# A minibinder against Treponema TfoX

## The starting design and how it sits

The starting design is a 64-residue, three-helix minibinder. Its target is competence protein TfoX from an unclassified Treponema, possibly just one domain of it.

Target sequence: MTSVRDLANIGSVVAAELESVGIETAEELRALGSVRAGIVLKANHFHVCASKLYGLEGAIRGVRWHDIPEDERRRLRRELEGFGGDSQG

Starting design: PPSRAELFMKRLRFVRRVLRGEPPFSRAEIEEQRRLNRSPLFRGDPLFERYLARAERRAERAAA

Backbone model:
């Protein structure tokens, strides 16, 4: 069982945030997905910038976030913003 | 009504129980998670369908 704390692309601050909201292992993070994990973090009043979102996805894929194709990174940002649409109506 | 974040964490706790081999789920829990998986929030995630199938088999075995 791999702690989120041990994942590449996940620094100590983000690891502590994930743990505080109940996301503890790499498998749990993967099962939830980067975008949905970001929504959980935002719901718990943590800031989720683009680089944090990409770090979560990179950790899930086991690659550096920079190696995620640009069009996929753009899609992740749009999905995260789209979930915020509930507040917009 | 539960927030999206609450539903995401409910799914995560469900997955955690399946992964740890915890006791079988009720039929109501399984159906709720299946319905949510078909919704726009989850978009029919095929990985989660595997967890649902494992949970369903355990629930059937426990009922037998």
């Amino acid at each position: 069982m791999t702690s989120v704390r041990d994942l590449a692309n996940i620094g100590s601050v983000v690891a502590a945030e994930l743990e505080s909201v109940g996301i503890e292992t790499a498998e749990e993070l993967r099962a939830l997905g980067s975008v949905r994990a970001g929504i959980v973090l935002k719901a718990n009043h943590f800031h989720v910038c683009a680089s944090k979102l990409y770090g979560l996805e990179g950790a899930i894929r086991g690659v550096r976030w920079h190696d995620i194709p640009e069009d996929e990174r753009r899609r992740l940002r749009r999905e995260l913003e789209g979930f915020g649409g509930d507040s917009q109506g | 009504p539960p927030s999206r974040a609450e539903l995401f964490m409910k799914r995560l706790r469900f997955v955690r129980r399946v992964l740890r081999g915890e006791p079988p789920f009720s039929r109501a829990e399984i159906e709720e998670q299946r319905r949510l998986n078909r919704s726009p929030l989850f978009r029919g995630d095929p990985l989660f369908e595997r967890y649902l199938a494992r949970a369903e088999r355990r629930a059937e075995r426990a009922a037998a």

The binder's first helix lies along a largely nonpolar patch formed by the target's Ile23, Ala31, Leu32, Ile39, Val40 and Phe83. Binder residues Ala5, Phe8, Met9, Leu12 and Val15 face this patch, flanked by Arg4 and Arg16. From the loop before the third helix, the backbone of Leu41 and Phe42 hydrogen-bonds to the target's Arg36.

All structures and effects here come from computation, and none from experiment. Each trial changes the working design, meaning the best binder so far.

## The first helix and neighboring contacts

Trial 1 makes L47I and E60R in the third helix. Leu47 grazes the target's Ala31, and Glu60 has no steady contact. If these changes go ahead, the working design is predicted to be roughly matched as a binder, so it stays as it is. Ile47 grazes the same alanine and Arg60 stays clear of the target, leaving the interface much the same.

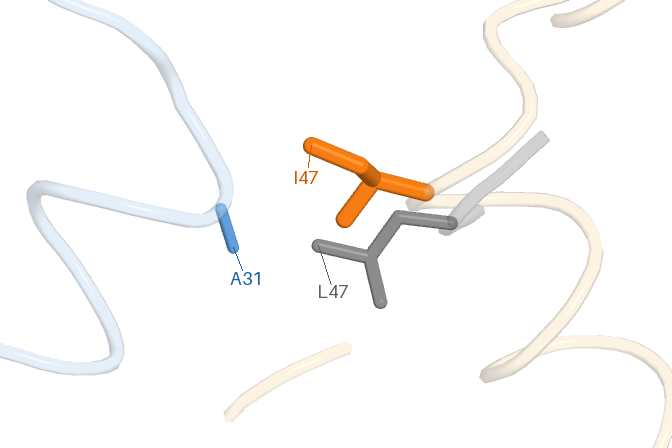
L47I beside the target's Ala31, with the old side chain gray, the new one orange and target residues blue. The close-ups each come from a single predicted structure, whose polar contacts are dashed; the text goes by what most predictions agree on, which may be fewer bonds.

Trial 2 combines R4S, F8L, M9R and L41R. Arg4 and Leu41 rest on the target's Phe83, Phe8 spans its Leu32, Arg36, Ile39, Val40 and Phe83, and Met9 covers its Gly22, Ile23 and Val40. For this variant, predicted binding deteriorates sharply. No reliable pose emerges. Shrinking the central aromatic while putting charges on nonpolar surface is a plausible cause.

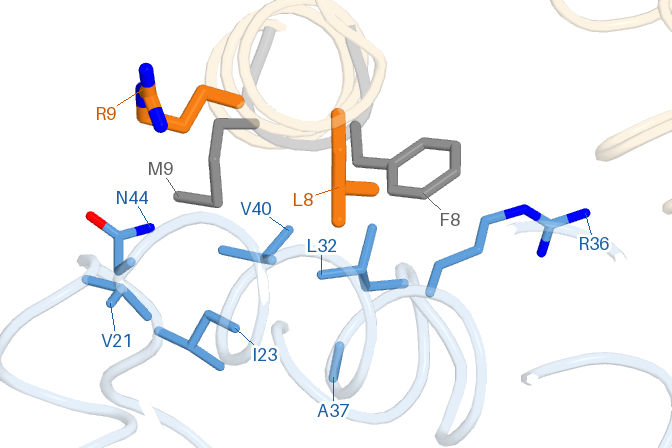
F8L and M9R laid onto the earlier pose, near the target's Ile23, Leu32, Arg36 and Val40.

Trial 3 brings L12H, L19D and R43A. Leu12 sits against the target's Ile23 and Glu28, Leu19 brushes its Glu27, and Arg43 has no lasting partner. If the binder takes these on, its engagement will likely be badly impaired. The model cannot place it with confidence, perhaps because both leucines give way to polar groups that are costly to shield from water.

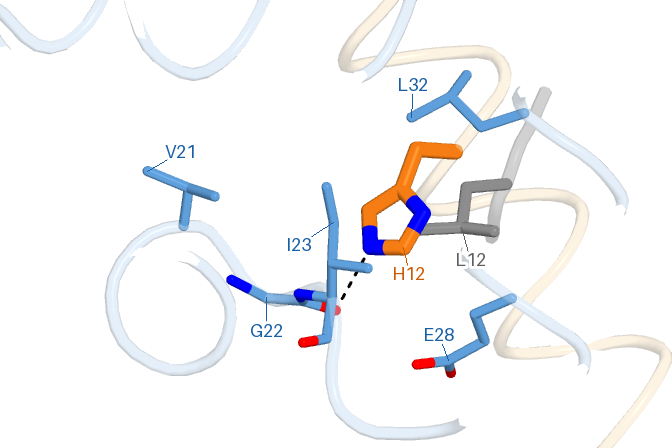
L12H among the target's Gly22, Ile23, Glu28 and Leu32.

Trial 4 introduces P2R, R4D and R11M. Arg4 lies on the target's Phe83 and hydrogen-bonds to its backbone, while Pro2 and Arg11 make no steady contact. With these in place, the binder is predicted to outbind the working design, and all three carry forward. Asp4 only grazes Phe83, and Arg2 brushes the target's Ala43. Met11 now packs on the target's Leu32, Leu47 settles onto its Ala31, and Asp45 forms a salt bridge with its Arg36. These gains may outweigh the lost hydrogen bond, though no single change can be credited.

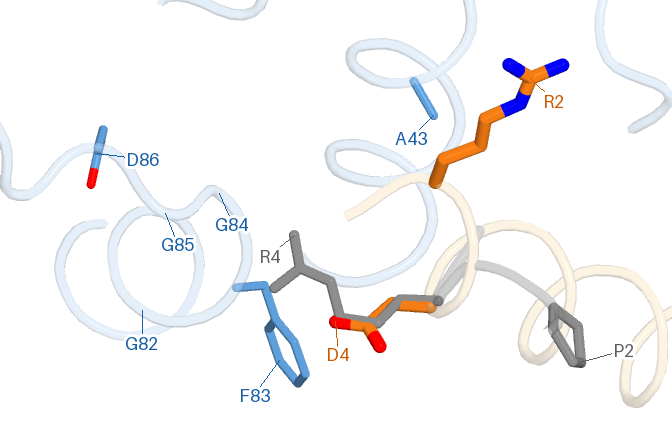
R4D and P2R near the target's Ala43 and Phe83.

Trial 5 pairs A5I with L12A. Ala5 meets the target's Val40, and Leu12 by now covers its Ile23, Glu28 and Leu32. Swap these in and the binder ends up far weaker in the prediction. It has no dependable pose. Isoleucine may crowd a close approach between helices, while alanine may leave a hollow where leucine sat.

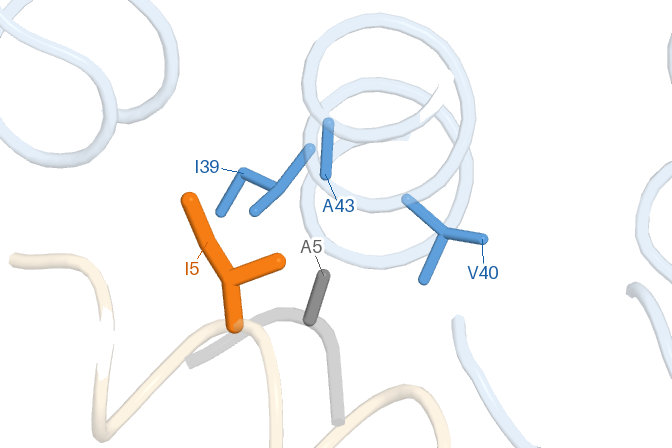
A5I facing the target's Ile39, Val40 and Ala43.

## Around the target's Arg36, Phe83 and Ala31

Trial 6 makes D4H, L41F and F42L. Asp4 grazes the target's Phe83, Leu41 packs on it, and Phe42 lies against the target's Arg36. In this variant, the computed bond with the target is weaker than in the working design. His4 and Phe41 both pack on Phe83, the backbone of Phe41 hydrogen-bonds to Arg36, and Leu42 still touches that arginine. Binder Phe48 gains the target's Ala31, but Met11 leaves its Leu32. The contacts give no clear explanation, although leucine lacks the aromatic face that can stack on an arginine.

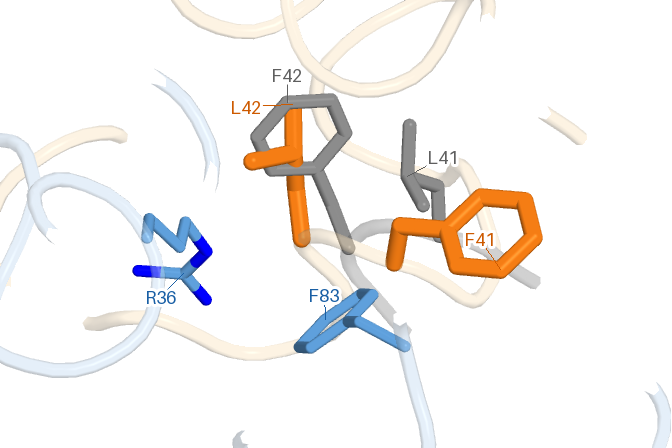
L41F and F42L beside the target's Arg36 and Phe83.

Trial 7 combines D4G, L19P, F42Y and Y51V. On the target, Asp4 skims Phe83, Leu19 packs on Glu27, Phe42 rests on Arg36 and Tyr51 skims Ala31. If these go ahead, the working design is expected to remain by far the better binder. The variant finds no convincing pose. Proline and glycine could both destabilize the first helix, so the result says little about tyrosine at position 42.

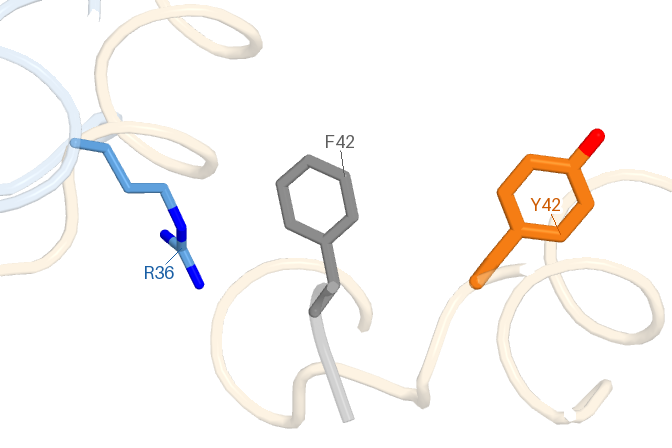
F42Y laid onto the earlier pose, next to the target's Arg36.

Trial 8 pairs Q33A with L47I. Gln33, in the second helix, has no steady target contact, while Leu47 packs on the target's Arg30 and Ala31. For this variant, predicted binding improves, and it becomes the working design. Ile47 keeps only Ala31, where binder Phe48 joins it, and Met11 leaves the target's Leu32. Ala33 stays off the interface but may steady its helix. L47I brought no gain alongside E60R in trial 1, so any benefit from it seems to depend on context.

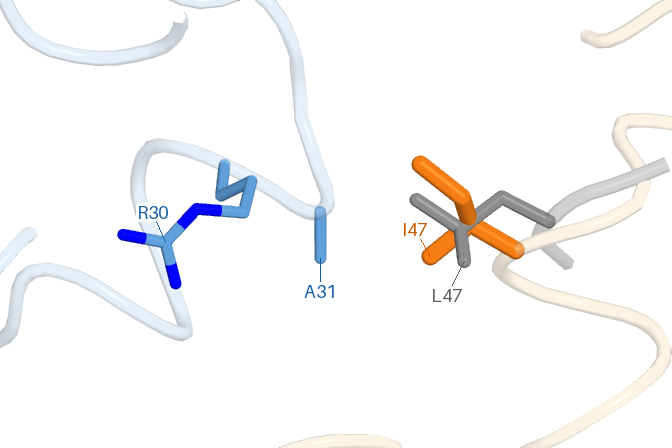
L47I beside the target's Arg30 and Ala31.

Trial 9 makes D4N and F42N. Asp4 lightly touches the target's Phe83, and Phe42 covers its Arg36. If the binder takes on both asparagines, its engagement will likely be severely impaired. No trustworthy pose results. Losing the large ring against the arginine is the likelier cause, though Asp4 may also matter, since a negative charge suits the start of a helix.

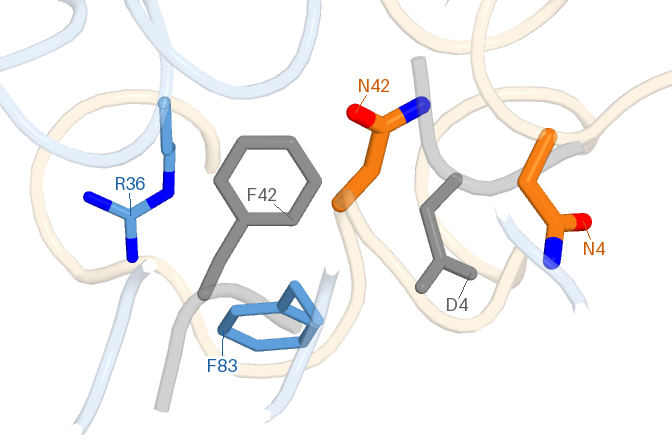
D4N and F42N near the target's Phe83 and Arg36.

## The nonpolar patch and the outer helices

Trial 10 brings R2Q, F8M and F48H. On the target, Arg2 brushes Ala43, Phe8 contacts Arg36, Ile39, Val40 and Phe83, and Phe48 rests on Ala31. With these in place, the binder appears in the model to underperform the working design. Gln2 loses its contact, and His48 hydrogen-bonds to the backbone of Ala31. Met8 keeps the ring's partners and adds the target's Leu32, which binder Leu12 lets go. A flexible methionine may reach the same neighbors without filling the space as well.

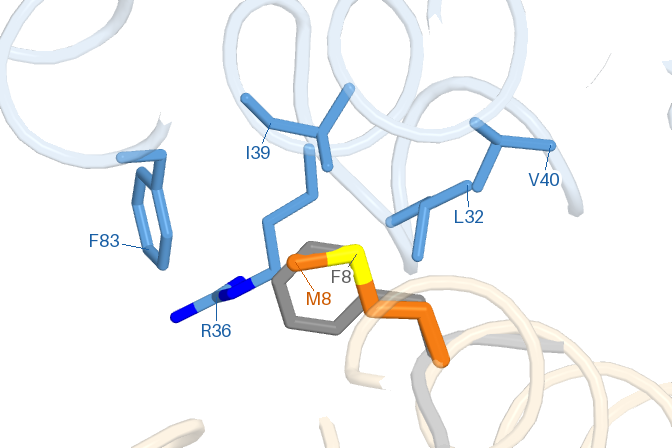
F8M among the target's Leu32, Arg36, Ile39, Val40 and Phe83.

Trial 11 pairs R2Q with A5L. Arg2 just reaches the target's Ala43, and Ala5 sits on its Val40. Swap these in and the binder ends up much weaker by prediction. Its placement becomes uncertain. R2Q was also part of the milder loss in trial 10, which points toward Leu5 and, as in trial 5, a shortage of room.

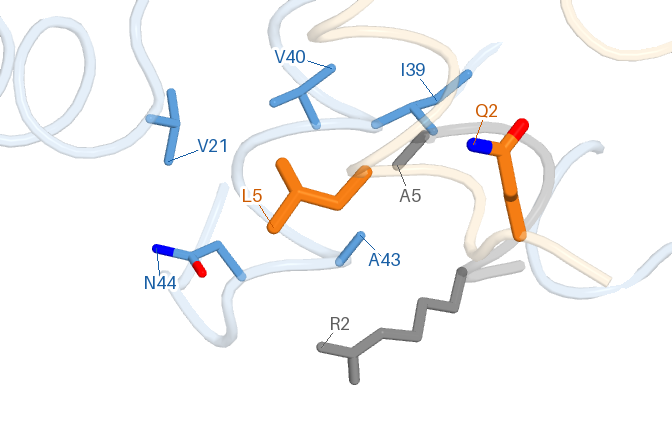
A5L and R2Q near the target's Ile39, Val40 and Ala43.

Trial 12 combines F8Q, M9I, R16G and R43Q. Phe8 and Met9 cover the nonpolar patch, Arg43 is free of the target, and Arg16 bonds to the target's Gly22 backbone and pairs with its Glu28. In this variant, the modelled bond is far weaker than in the working design. There is no credible pose. A polar group in the patch, a lost salt bridge and a helix-loosening glycine could each contribute.

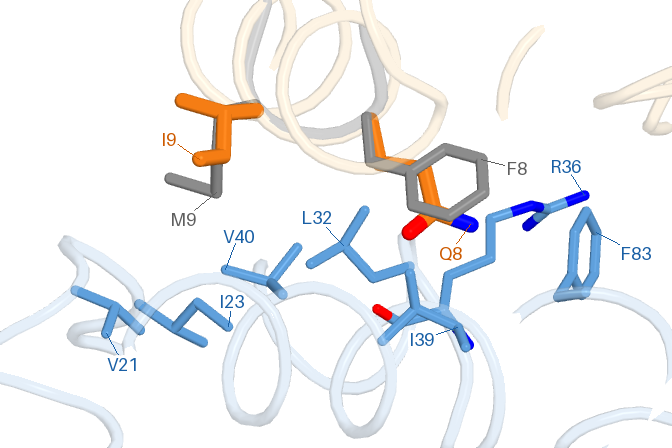
F8Q and M9I laid onto the earlier pose, near the target's Ile23, Leu32, Ile39 and Val40.

Trial 13 makes K10E, R38A, A59L and E60R, spread across all three helices at positions with no steady target contact. If these go ahead, the working design is predicted to be outperformed, so all four are kept. The new residues also stay off the target, yet Phe8 regains the target's Leu32 and Val15 packs on its Ala31. The effect is presumably indirect, through the binder's fold or charge distribution.

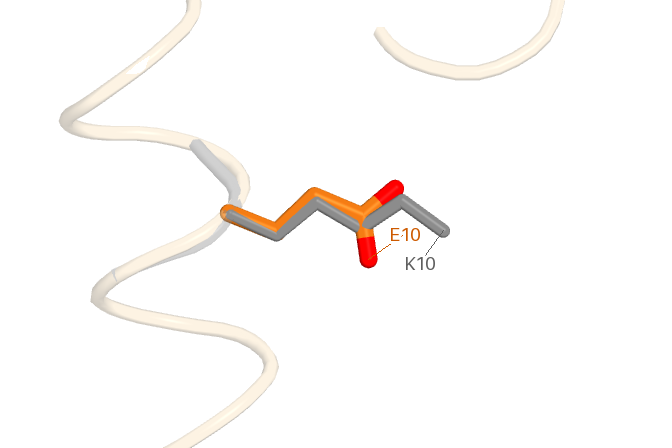
K10E, with no target residue close enough to be drawn.

Trial 14 brings F8L, L19D and I30V. Phe8 spans the patch from the target's Leu32 to its Phe83, Leu19 lies on its Glu27, and Ile30 makes no steady contact. For this variant, predicted binding deteriorates. Leu8 no longer reaches Phe83, Asp19 merely brushes the target's Met1, and Val30 stays clear. The backbone of binder Leu41 and Phe42 regains hydrogen bonds to the target's Arg36, which apparently cannot make up for the lost packing.

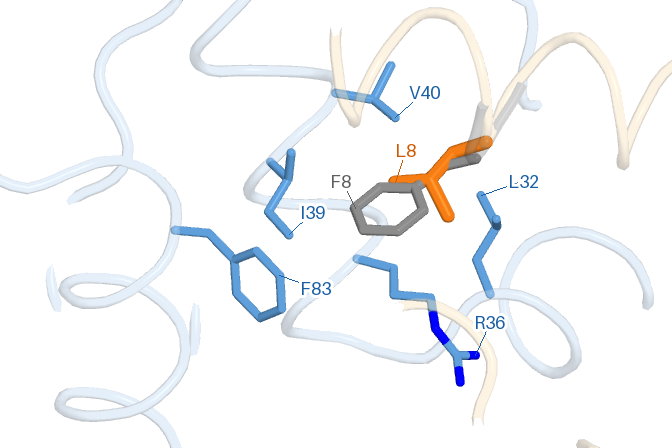
F8L among the target's Leu32, Arg36, Ile39, Val40 and Phe83.

Trial 15 combines F8L, L12F and V15F along the first helix. Phe8 fills the middle of the patch, Leu12 touches the target's Ile23, Glu28 and Leu32, and Val15 meets its Ala31. If the binder takes these on, its engagement will likely be greatly impaired. Leu8 holds only the target's Ile39 and Val40, Phe12 trades Glu28 for the target's Gly22, and Phe15 stays on Ala31. Binder Ala5 slides from Val40 to the target's Ala43, and Arg20 picks up Glu28. Moving the bulk along the helix seems to shift it out of its seat.

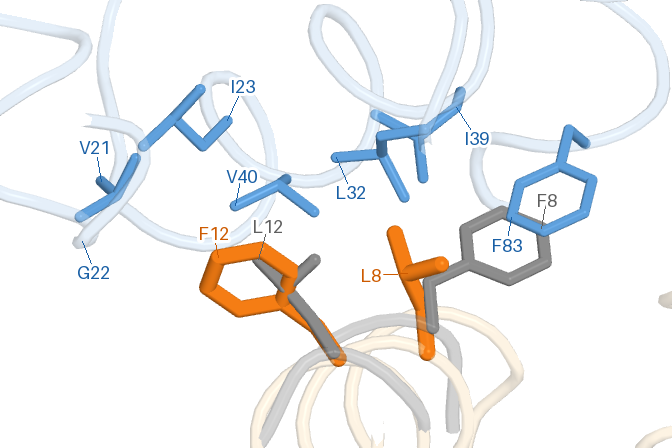
F8L and L12F near the target's Ile23, Leu32, Ile39 and Val40, with the old binder laid onto the new pose.

## The edge at the target's Met1, Glu24 and Glu27

Trial 16 introduces R20I, R50S and R54E. Arg20 grazes the target's Glu24, while Arg50 and Arg54 have no steady partner. With these in place, the binder is predicted to outbind the working design, and they carry forward. Ile20 brushes the target's Met1, and Ser50 and Glu54 stay off the interface. Binder Leu19 now packs on Met1 and Arg16 forms a salt bridge with Glu24, although Leu41 leaves the target's Phe83. A closer fit along this edge may explain the gain.

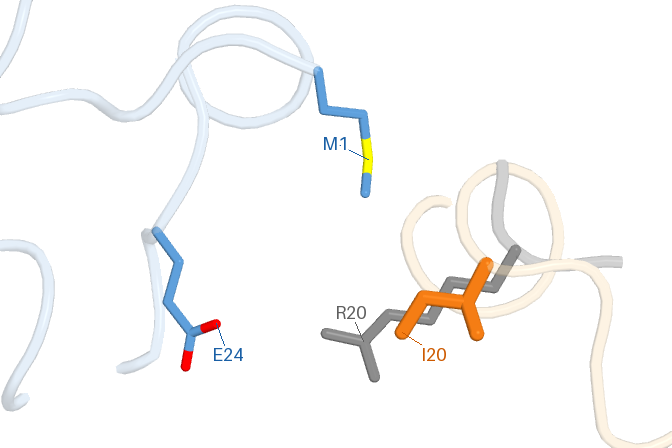
R20I near the target's Met1 and Glu24.

Trial 17 makes L19R, I20G and F42L. On the target, Leu19 packs against Met1 and Glu27, Ile20 skims Met1, and Phe42 lies on Arg36. Swap these in and the binder ends up far weaker in the model. No well-defined pose remains. Arginine might seem suited to the nearby glutamates, but the variant gives up nonpolar side chains at this edge as well as the ring on Arg36, and either loss could dominate.

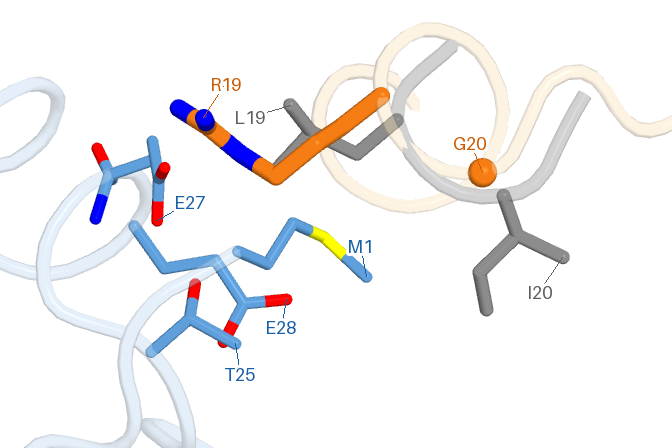
L19R and I20G laid onto the earlier pose, near the target's Met1, Glu27 and Glu28.

Trial 18 pairs L19E with E49R. Leu19 rests on the target's Met1 and Glu27, and Glu49 has no steady contact. In this variant, the computed bond is much weaker than in the working design. Glu19 stays against Glu27 but loses Met1, while Arg49 does not engage the target. Like charges may repel, but since variants with aspartate, proline and arginine here also fall short, the loss of leucine's packing is the likelier common thread.

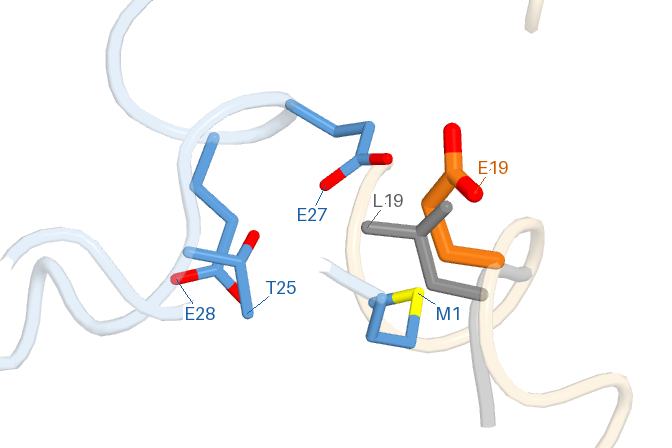
L19E near the target's Met1, Glu27 and Glu28.

## What the target wants from a binder

The best design is the one from trial 16, which also carries the changes from trials 4, 8 and 13. It is predicted to bind far better than the start, with a confidently modelled interface.

Final design: PRSDAELFMEMLRFVRRVLIGEPPFSRAEIEEARRLNASPLFRGDPIFESYLAEAERRLRRAAA

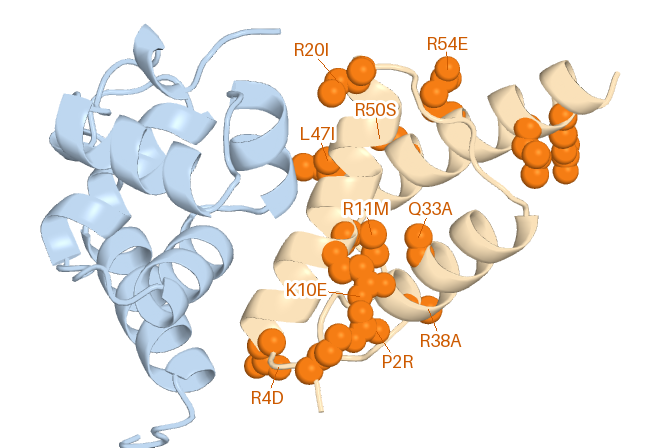
The whole final complex, with the target pale blue, the binder pale orange and side chains that differ from the start as orange spheres.

The predictions favor a closely fitted nonpolar face on the binder's first helix. Position 5 suits a small alanine against the target's Val40, and position 8 a phenylalanine reaching from its Leu32 to its Phe83. Met9 and Leu12 supply medium-sized nonpolar cover for the target's Ile23, while Val15, Ile47 and Phe48 gather around its Ala31.

At the edges, they favor binder Arg16 paired with a target glutamate, Leu19 on the target's Met1 and Glu27, and Phe42 and Asp45 offering a ring and a negative charge to its Arg36. The modelled gains come from changes at the rim or away from the target, with the central residues intact.

Every trial alters several residues, so these preferences are inferences. On that footing, the predictions argue against bulk at position 5, resizing or adding polarity at 8 and 12, charge at 9 and 19, glycine or proline in the first helix, and replacing Phe42.